# Nanobody substitutions against an Hpt domain-containing protein

The target is an Hpt domain-containing protein from Desulfobacterales.

Target sequence: MNFKEMGANLGLDEDEFRELVELFIMSVGAEIKKLQQGLTVADAEQVMQCAHAIKGAAGNLGIMDVSDSANTIENQATNKDLTHVAQVVETLKEQFAVVQASVSS

Starting nanobody, numbered sequentially along the chain: QVQLVESGGGSVQPGESLRLSCQASGRIPSFSTSAWYRQAPGKQRELVARISRDGRTVYGDSAWGRFTISRDNTRNTVYLQMTSLNVEDTAVYYCNGRRLYITPNGIIDDYWGRGTQVTVSS

Predicted starting complex, target first:
């Protein structure tokens, strides 16, 4: 991720955007855990709500791969079709791991 | 709810120094950054200096090498030490506090003071 460029698109310097990404990791990490819990018990509403929160947070930061995966999950859960959600959740988790690794440098 | 109040402005001669203060009061959010901006007559507002929660600083081109931003967390006060002032530094100086957060609806709140005038003239 290019923190300087992404921050500039939001009117933030690189250090401000890095702090925002750290907050994102904490918030979205918790939402992913809640989403997985909802999936385990087939609670489509919980899956939808968590996916909606992840989509919005990621979209606001310009982390569009995470936002797009969350949007897919939200749509599937809104339609009460949880059959393919687990696969998209694994994709989302891989994308999220890339974001987590970006703040370690 | 939060109020930022600038002080320390005034009239000085070229080459002199001033120290601006920005006091936060009310229900003060946990600012991620604090900053000074300025606006000269007929110009756009520009960044002078920014300090992050961890103490890292960024300076605008006009301030580089002459101005220092600092923070006293026990007093909820941010300072701008200005040295080697010249007539181009004449402007209204604004204090800014910025809160960063994560929600689906928003990620940035800015808080602004009303400004303090700095005038540099012979």

The structures here are computed, so read every effect on binding as a prediction, not a measurement.

## I107W

What happens when tryptophan replaces Ile107 in the binder's CDR3 loop?

The design comes out ahead in the prediction and becomes the current lead. Isoleucine rests against target Leu10, Leu20, Asn60 and Leu61, while tryptophan trades Leu61 for Leu12, which binder Arg98 and Ile108 stop touching. The broad ring may cover this leucine-rich surface more fully.

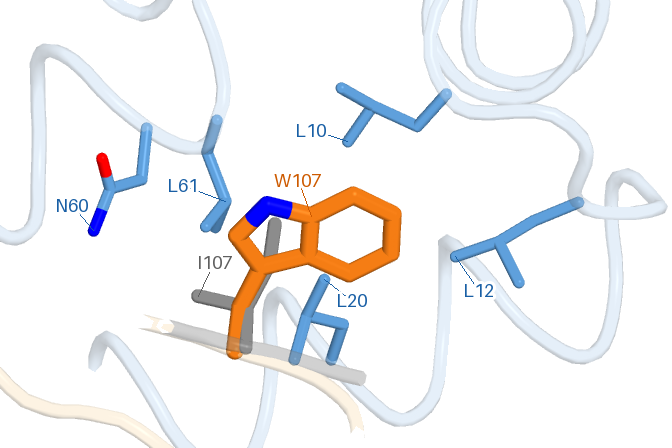
I107W, with the old side chain in gray, the new one in orange, and target Leu10, Leu12, Leu20, Asn60 and Leu61 in blue. Throughout, dashed lines are the polar contacts of just the one model drawn; the discussion ignores those that don't recur across predictions.

## T33S, R56K, T103S and W107V

How does valine fare at 107, alongside a conservative substitution in each CDR?

This combination comes out ahead in the prediction, and all four substitutions carry forward. Val107 contacts target Leu20, Asn60 and Leu61. Perhaps because it leaves more room, binder Arg98 and Ile108 regain target Leu12, and Ile108 also reaches Leu10. Binder Ile102 and Pro104, however, lose target Leu61 and Ala53, respectively.

Ser33 gives up threonine's hydrogen bond to target Glu16, Lys56 preserves the salt bridge to Asp15, and Ser103 keeps the backbone hydrogen bond to Asn60. No single substitution can take the credit.

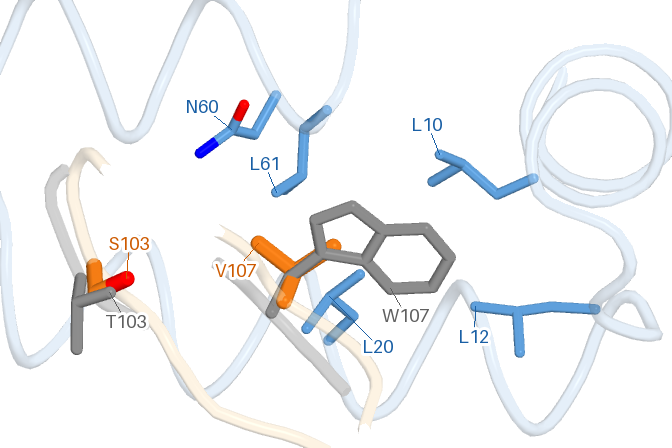
W107V and T103S with target Leu10, Leu12, Leu20, Asn60 and Leu61.

## P104T

Does it matter if Pro104 in CDR3 becomes threonine?

The prediction comes out about level, and the current lead keeps proline. Threonine adds contact with target Gly56, and both residues hydrogen-bond to target Asn60 through the backbone, which may explain the tolerance.

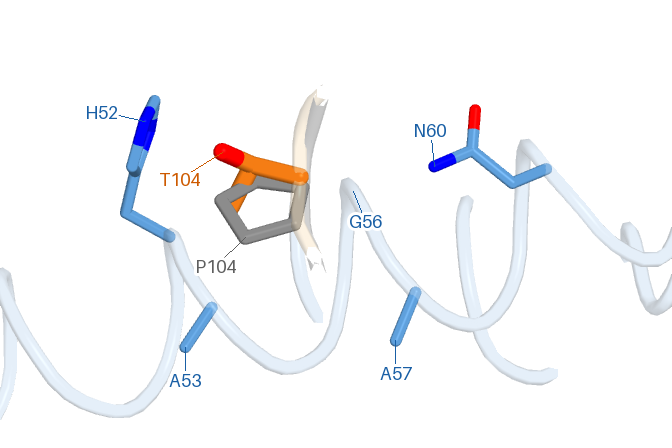
P104T with target His52, Ala53, Gly56, Ala57 and Asn60.

## V107R and I108G

What do arginine and glycine do at these neighboring CDR3 positions?

They put the design behind in the prediction. Arg107 contacts target Leu10 and Leu20 and hydrogen-bonds to the Leu10 backbone, but lacks valine's contacts with Asn60 and Leu61. Gly108 has no side chain to replace isoleucine against target Leu10 and Leu12, and binder Leu100 also loses Leu12. The lost hydrophobic packing probably outweighs the new hydrogen bonding.

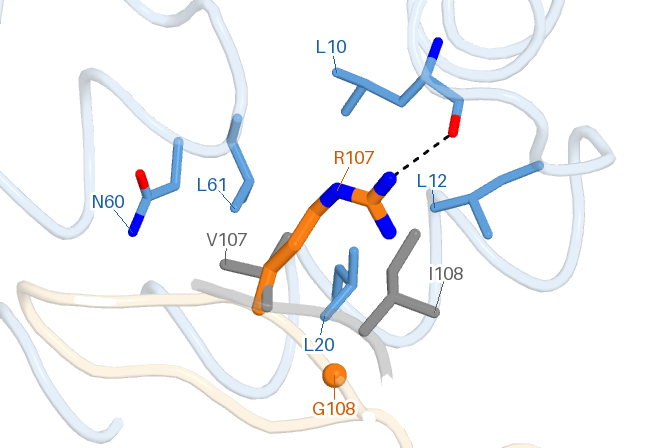
V107R and I108G beside target Leu10, Leu12, Leu20, Asn60 and Leu61.

## V58Y and Y101V

What if CDR2 gains a tyrosine while CDR3 gives one up?

The design falls far behind in the prediction. Before and after, position 58 only grazes target Asp13, and position 101 only grazes Leu20 and Leu23. Elsewhere, binder Ser32 loses its hydrogen bond to target Glu19, binder Arg50 and Arg98 lose packing, and binder Asp54 nears the like-charged target Asp15. The cost may therefore be indirect.

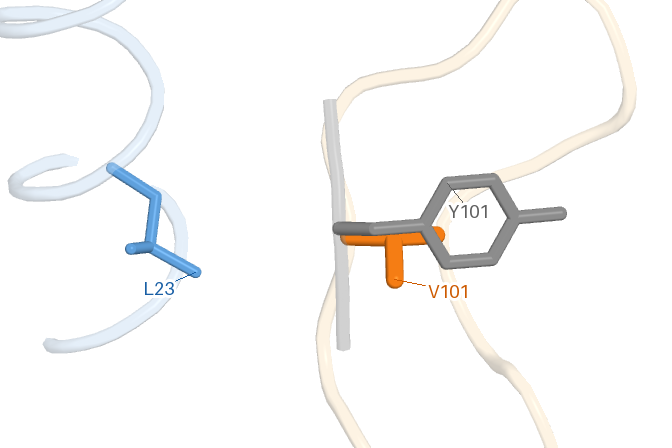
Y101V near target Leu23.

## P29E

How does glutamate compare with Pro29 in CDR1?

It comes out behind in the prediction. Neither residue makes lasting contact with the target, so the contacts do not explain the result.

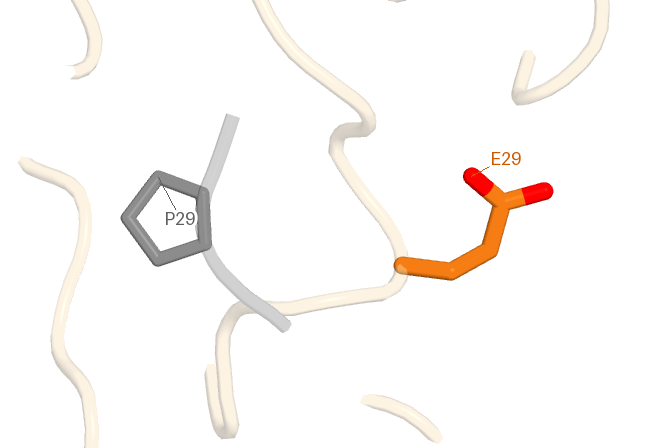
P29E, with the old binder overlaid on the new pose and no target residue close enough to draw.

## S32G, R50Y, I102D and V107I

What follows from these substitutions across all three CDRs?

The prediction puts the design far behind, with no reliable placement on the target. In the current lead, Ser32 hydrogen-bonds to target Glu19, Arg50 forms a salt bridge with Glu16, and Ile102 lies against Leu20, Leu23, Phe24 and Ser27. Burying aspartate in that largely nonpolar patch is plausibly costly, as is removing the polar partners. V107I restores the starting residue, and the separate effects are unknown.

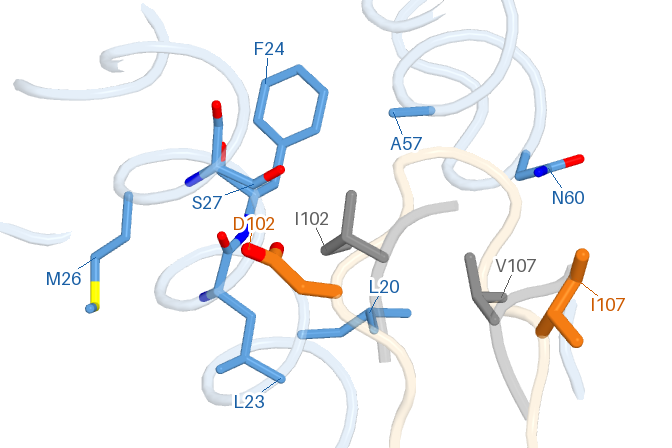
I102D and V107I overlaid on the earlier pose, with target residues including Leu20, Leu23, Phe24, Ser27 and Asn60.

## L100G, Y101E, I102Q and N105D

How does a more polar, more acidic CDR3 fare?

It comes out behind in the prediction and sits differently on the target. Gly100 loses leucine's packing against target Leu12, Glu16 and Glu19, and Gln102 leaves the patch around target Phe24. Glu101 now touches target Gly11, while Asp105 has no stable partner. Removing the hydrophobic side chains likely takes away what holds the loop in its earlier place.

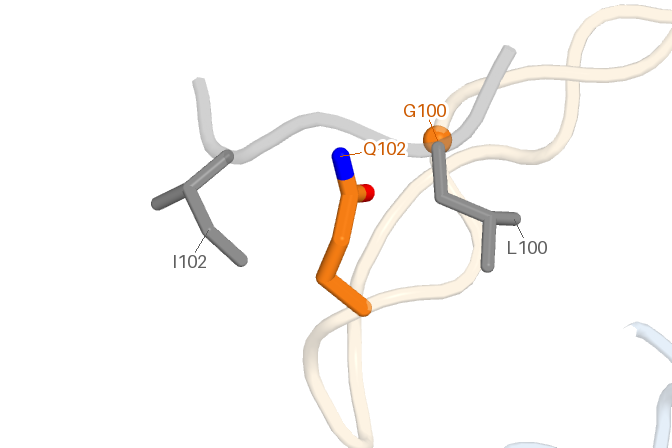
I102Q and L100G, with the old binder overlaid on the new pose and no target residue within drawing range.

## P29S and S34M

What about serine at 29 and methionine at 34, both in CDR1?

This pair lands behind the current lead in the prediction. Neither position engages the target steadily, before or after, though binder Arg50 loses its packing against target Glu16. Both replacements of Pro29 accompany a setback, so its rigid ring may help shape the loop, but Met34 could also contribute.

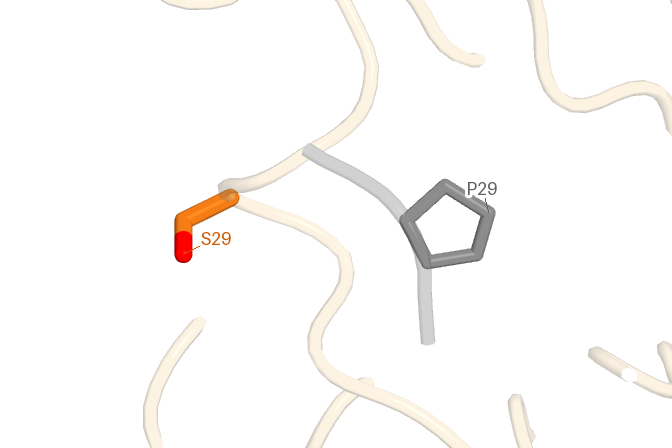
P29S, with the old binder superimposed on the new pose and no target residue near enough to show.

## N105E

Does a negative charge at CDR3 position 105 make a difference?

The predicted result is roughly a tie, so Asn105 stays. Asparagine and glutamate both merely brush target Asn60, suggesting that this side chain contributes little.

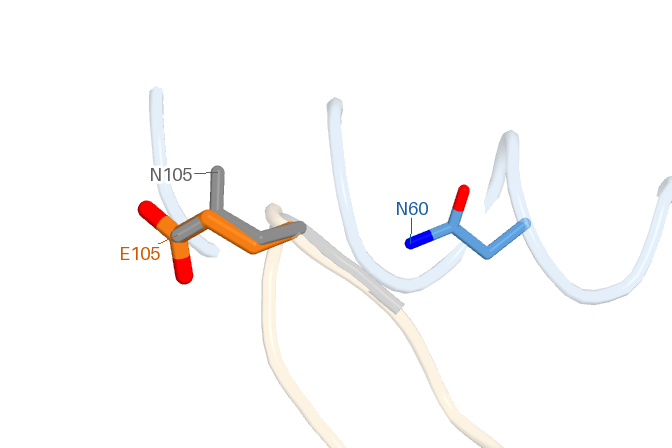
N105E near target Asn60.

## S103Q

What happens when Ser103 in CDR3 lengthens to glutamine?

The design comes out behind in the prediction. The backbone hydrogen bond to target Asn60 remains, and the contacts offer no explanation for the drop.

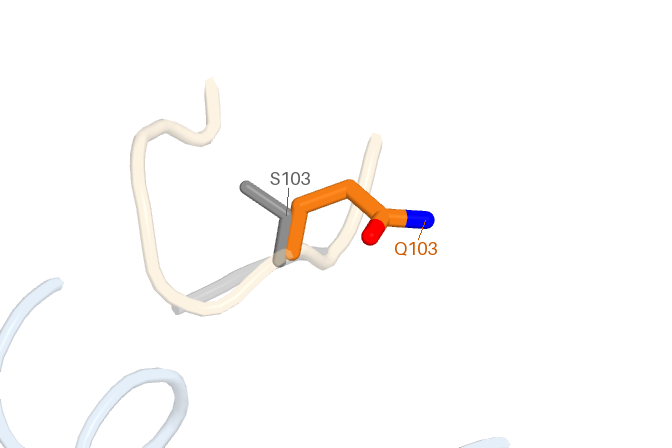
S103Q, with no target residue close enough to draw.

## Y101E

What does glutamate do at CDR3 position 101 on its own?

It leaves the design far behind in the prediction. Like tyrosine, it only skims target Leu20 and Leu23, yet binder Pro104 loses its backbone hydrogen bond to target Asn60. Tyr101 may support the loop's shape, which would make it important despite so little direct contact.

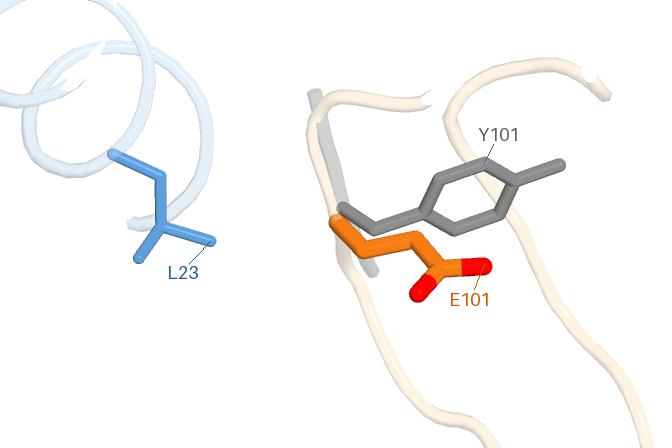
Y101E near target Leu23.

## L100N, Y101I, P104S and V107M

How does CDR3 respond to this mix of polar and nonpolar replacements?

The design comes out far behind in the prediction, and its placement is too uncertain to assign contacts. Asn100 puts a polar amide where leucine meets target Leu12, Glu16 and Glu19, and Ile101 removes the aromatic ring. Either could matter, as could the substitutions at 104 and 107, which both contact target Asn60 in the current lead.

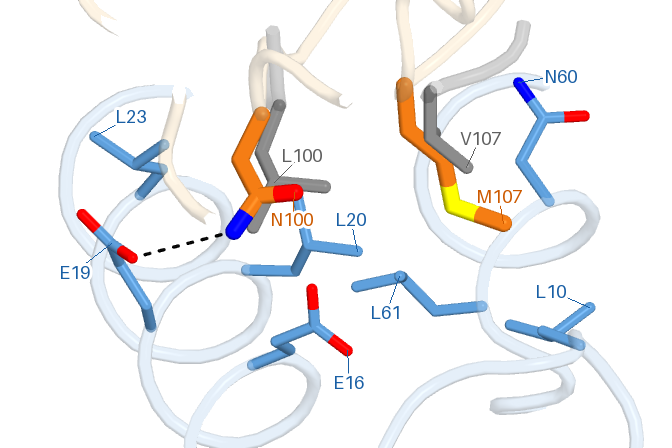
L100N and V107M with target Leu10, Glu16, Glu19, Leu20, Leu23, Asn60 and Leu61.

## L100R, Y101R, P104S and G106A

What if CDR3 takes two arginines, along with serine at 104 and alanine at 106?

In the prediction this design trails far behind, and no dependable complex emerges. Arginine might seem suited to target Glu16 and Glu19, but binder Leu100 packs against them and against Leu12, a role a charged group may fill poorly. Replacing Tyr101, Pro104 and Gly106 could also reshape the loop.

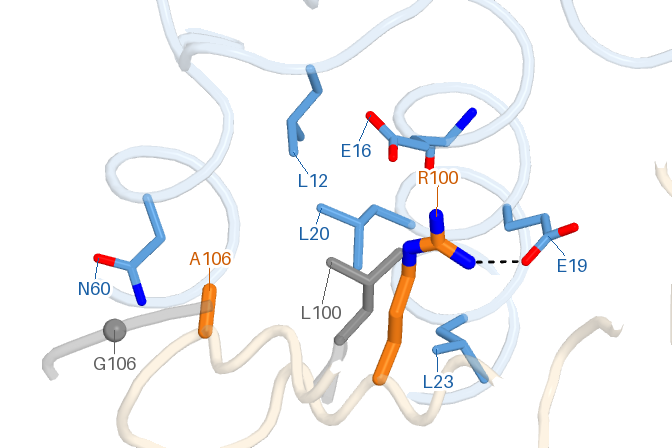
L100R and G106A with target Leu12, Glu16, Glu19, Leu20, Leu23 and Asn60.

## V58K and I108V

How does lysine at 58 in CDR2 combine with valine at 108 in CDR3?

The pair comes out ahead in the prediction, making this design the current lead. Where Val58 hardly reaches target Asp13, lysine lies against it and forms a salt bridge. Val108 keeps isoleucine's contact with target Leu12 but lets go of Leu10. The new charge pair is a plausible source of the gain, though neither substitution is tested alone.

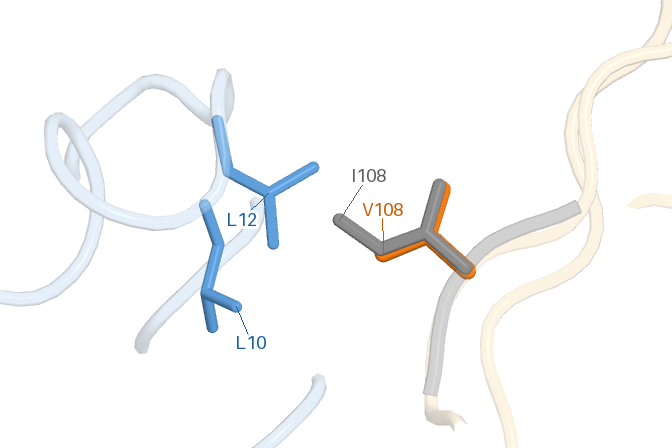
I108V with target Leu10 and Leu12.

## Y101F and V108A

What comes of trimming two CDR3 side chains?

The trimmed design comes out behind in the prediction. Phe101 lacks tyrosine's hydroxyl and still only grazes target Leu20 and Leu23, while Ala108 loses valine's contact with Leu12. Binder Pro104 slips off target Gly56, and target Leu61 meets binder Ile102 instead of Val107. Alanine may be too short, but the missing hydroxyl could matter too.

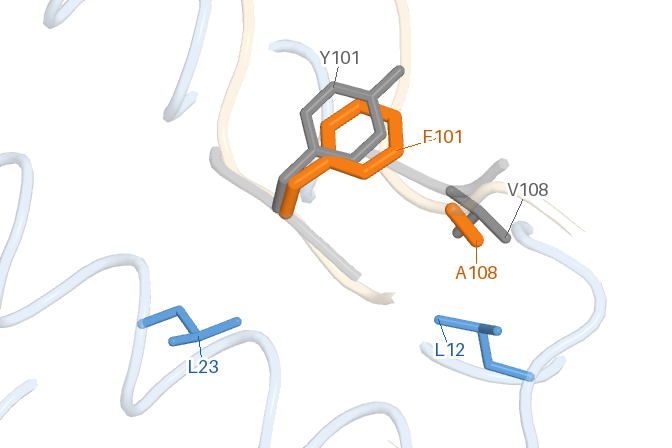
Y101F and V108A with target Leu12 and Leu23.

## S33L, R98V, S103R and V108P

Where does a leucine in CDR1, plus three CDR3 substitutions, leave the design?

It ends up far behind in the prediction, without a trustworthy pose. Val98 cannot reproduce arginine's salt bridge to target Glu16, and Pro108 constrains the backbone where valine meets target Leu12. Larger residues also replace the serines near target Glu16 and Asn60. Any of these could contribute.

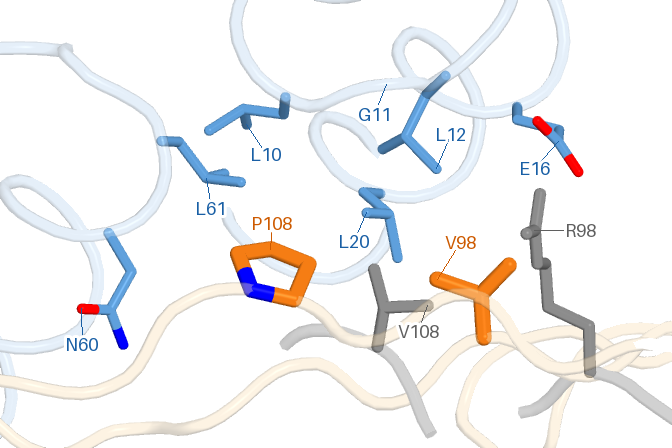
R98V and V108P with target residues including Leu10, Gly11, Leu12 and Glu16.

## S33N, R50G, S103T and P104Y

What results from glycine at 50 in CDR2, together with substitutions in CDR1 and CDR3?

The prediction places this design far behind. Gly50 loses arginine's salt bridge to target Glu16. The other positions behave much as before: Asn33 brushes target Glu16, Thr103 and Tyr104 keep their backbone hydrogen bonds to Asn60, and Tyr104 still contacts Gly56. The lost salt bridge is thus the likeliest cause, though it is not isolated.

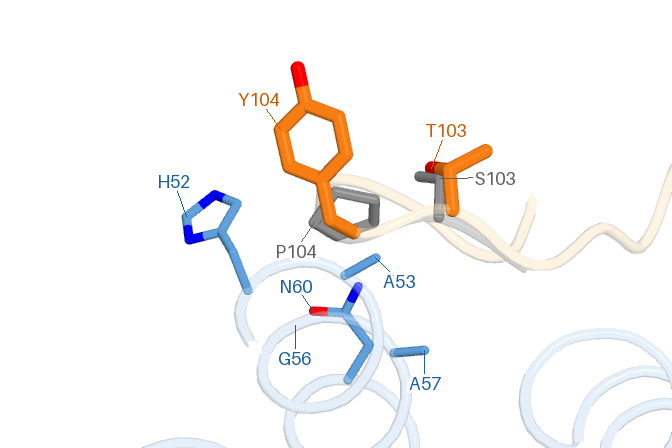
P104Y and S103T with target His52, Ala53, Gly56, Ala57 and Asn60.

## N105Y

Does an aromatic ring at CDR3 position 105 change anything?

The design comes out about even in the prediction, and the current lead stands. Like asparagine and glutamate, tyrosine makes only glancing contact with target Asn60, consistent with a tolerant position at the interface's edge.

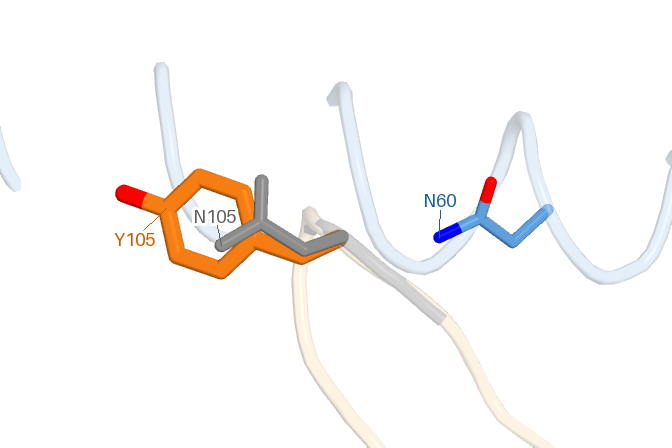
N105Y near target Asn60.

## The resulting design

The best design overall is the one formed by adding V58K and I108V, and it comes out far ahead of the start in the prediction, with a confidently modeled interface. Relative to the starting nanobody, it carries T33S, R56K, V58K, T103S, I107V and I108V.

Final sequence: QVQLVESGGGSVQPGESLRLSCQASGRIPSFSSSAWYRQAPGKQRELVARISRDGKTKYGDSAWGRFTISRDNTRNTVYLQMTSLNVEDTAVYYCNGRRLYISPNGVVDDYWGRGTQVTVSS

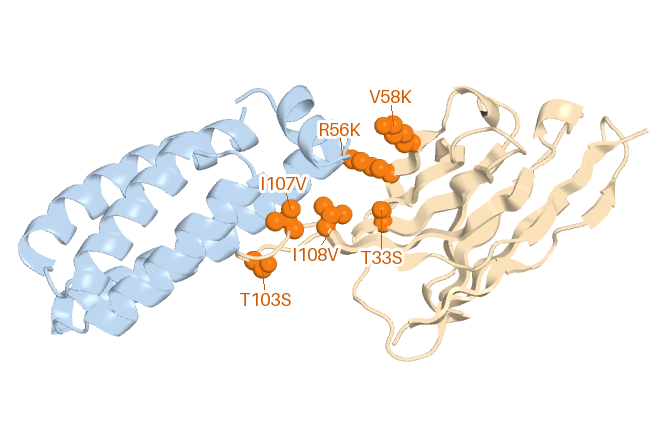
The whole final complex, with the target in pale blue, the binder in pale orange and side chains that differ from the start as orange spheres.

## What this target wants from a binder

The predictions favor a hydrophobic CDR3 spread across the target's leucine-rich surface. Binder Leu100 meets target Leu12, Glu16 and Glu19, and binder Ile102 covers Leu20, Leu23, Phe24 and Ser27. Binder Val107 sits against target Leu10, Leu20, Asn60 and Leu61, with binder Val108 on Leu12. Position 107 accommodates nonpolar side chains as different as valine and tryptophan, while 108 accommodates valine or isoleucine.

Beside that patch, the predictions favor positive side chains facing acidic ones: binder Arg50 and Arg98 pair with target Glu16, and binder Lys58 with target Asp13. The binder's backbone at 103 and 104 hydrogen-bonds to target Asn60. Threonine at 104, or glutamate or tyrosine at 105, makes little predicted difference.

The predictions also favor keeping Tyr101 and Pro29, although they make little or no target contact, and avoiding glutamine at 103. Designs also fall behind when they put polar residues or glycine at 100, polar residues at 102 or arginine at 107, shrink 108 below valine, or remove Arg50 or Arg98, though those warnings rest on substitutions made in combination.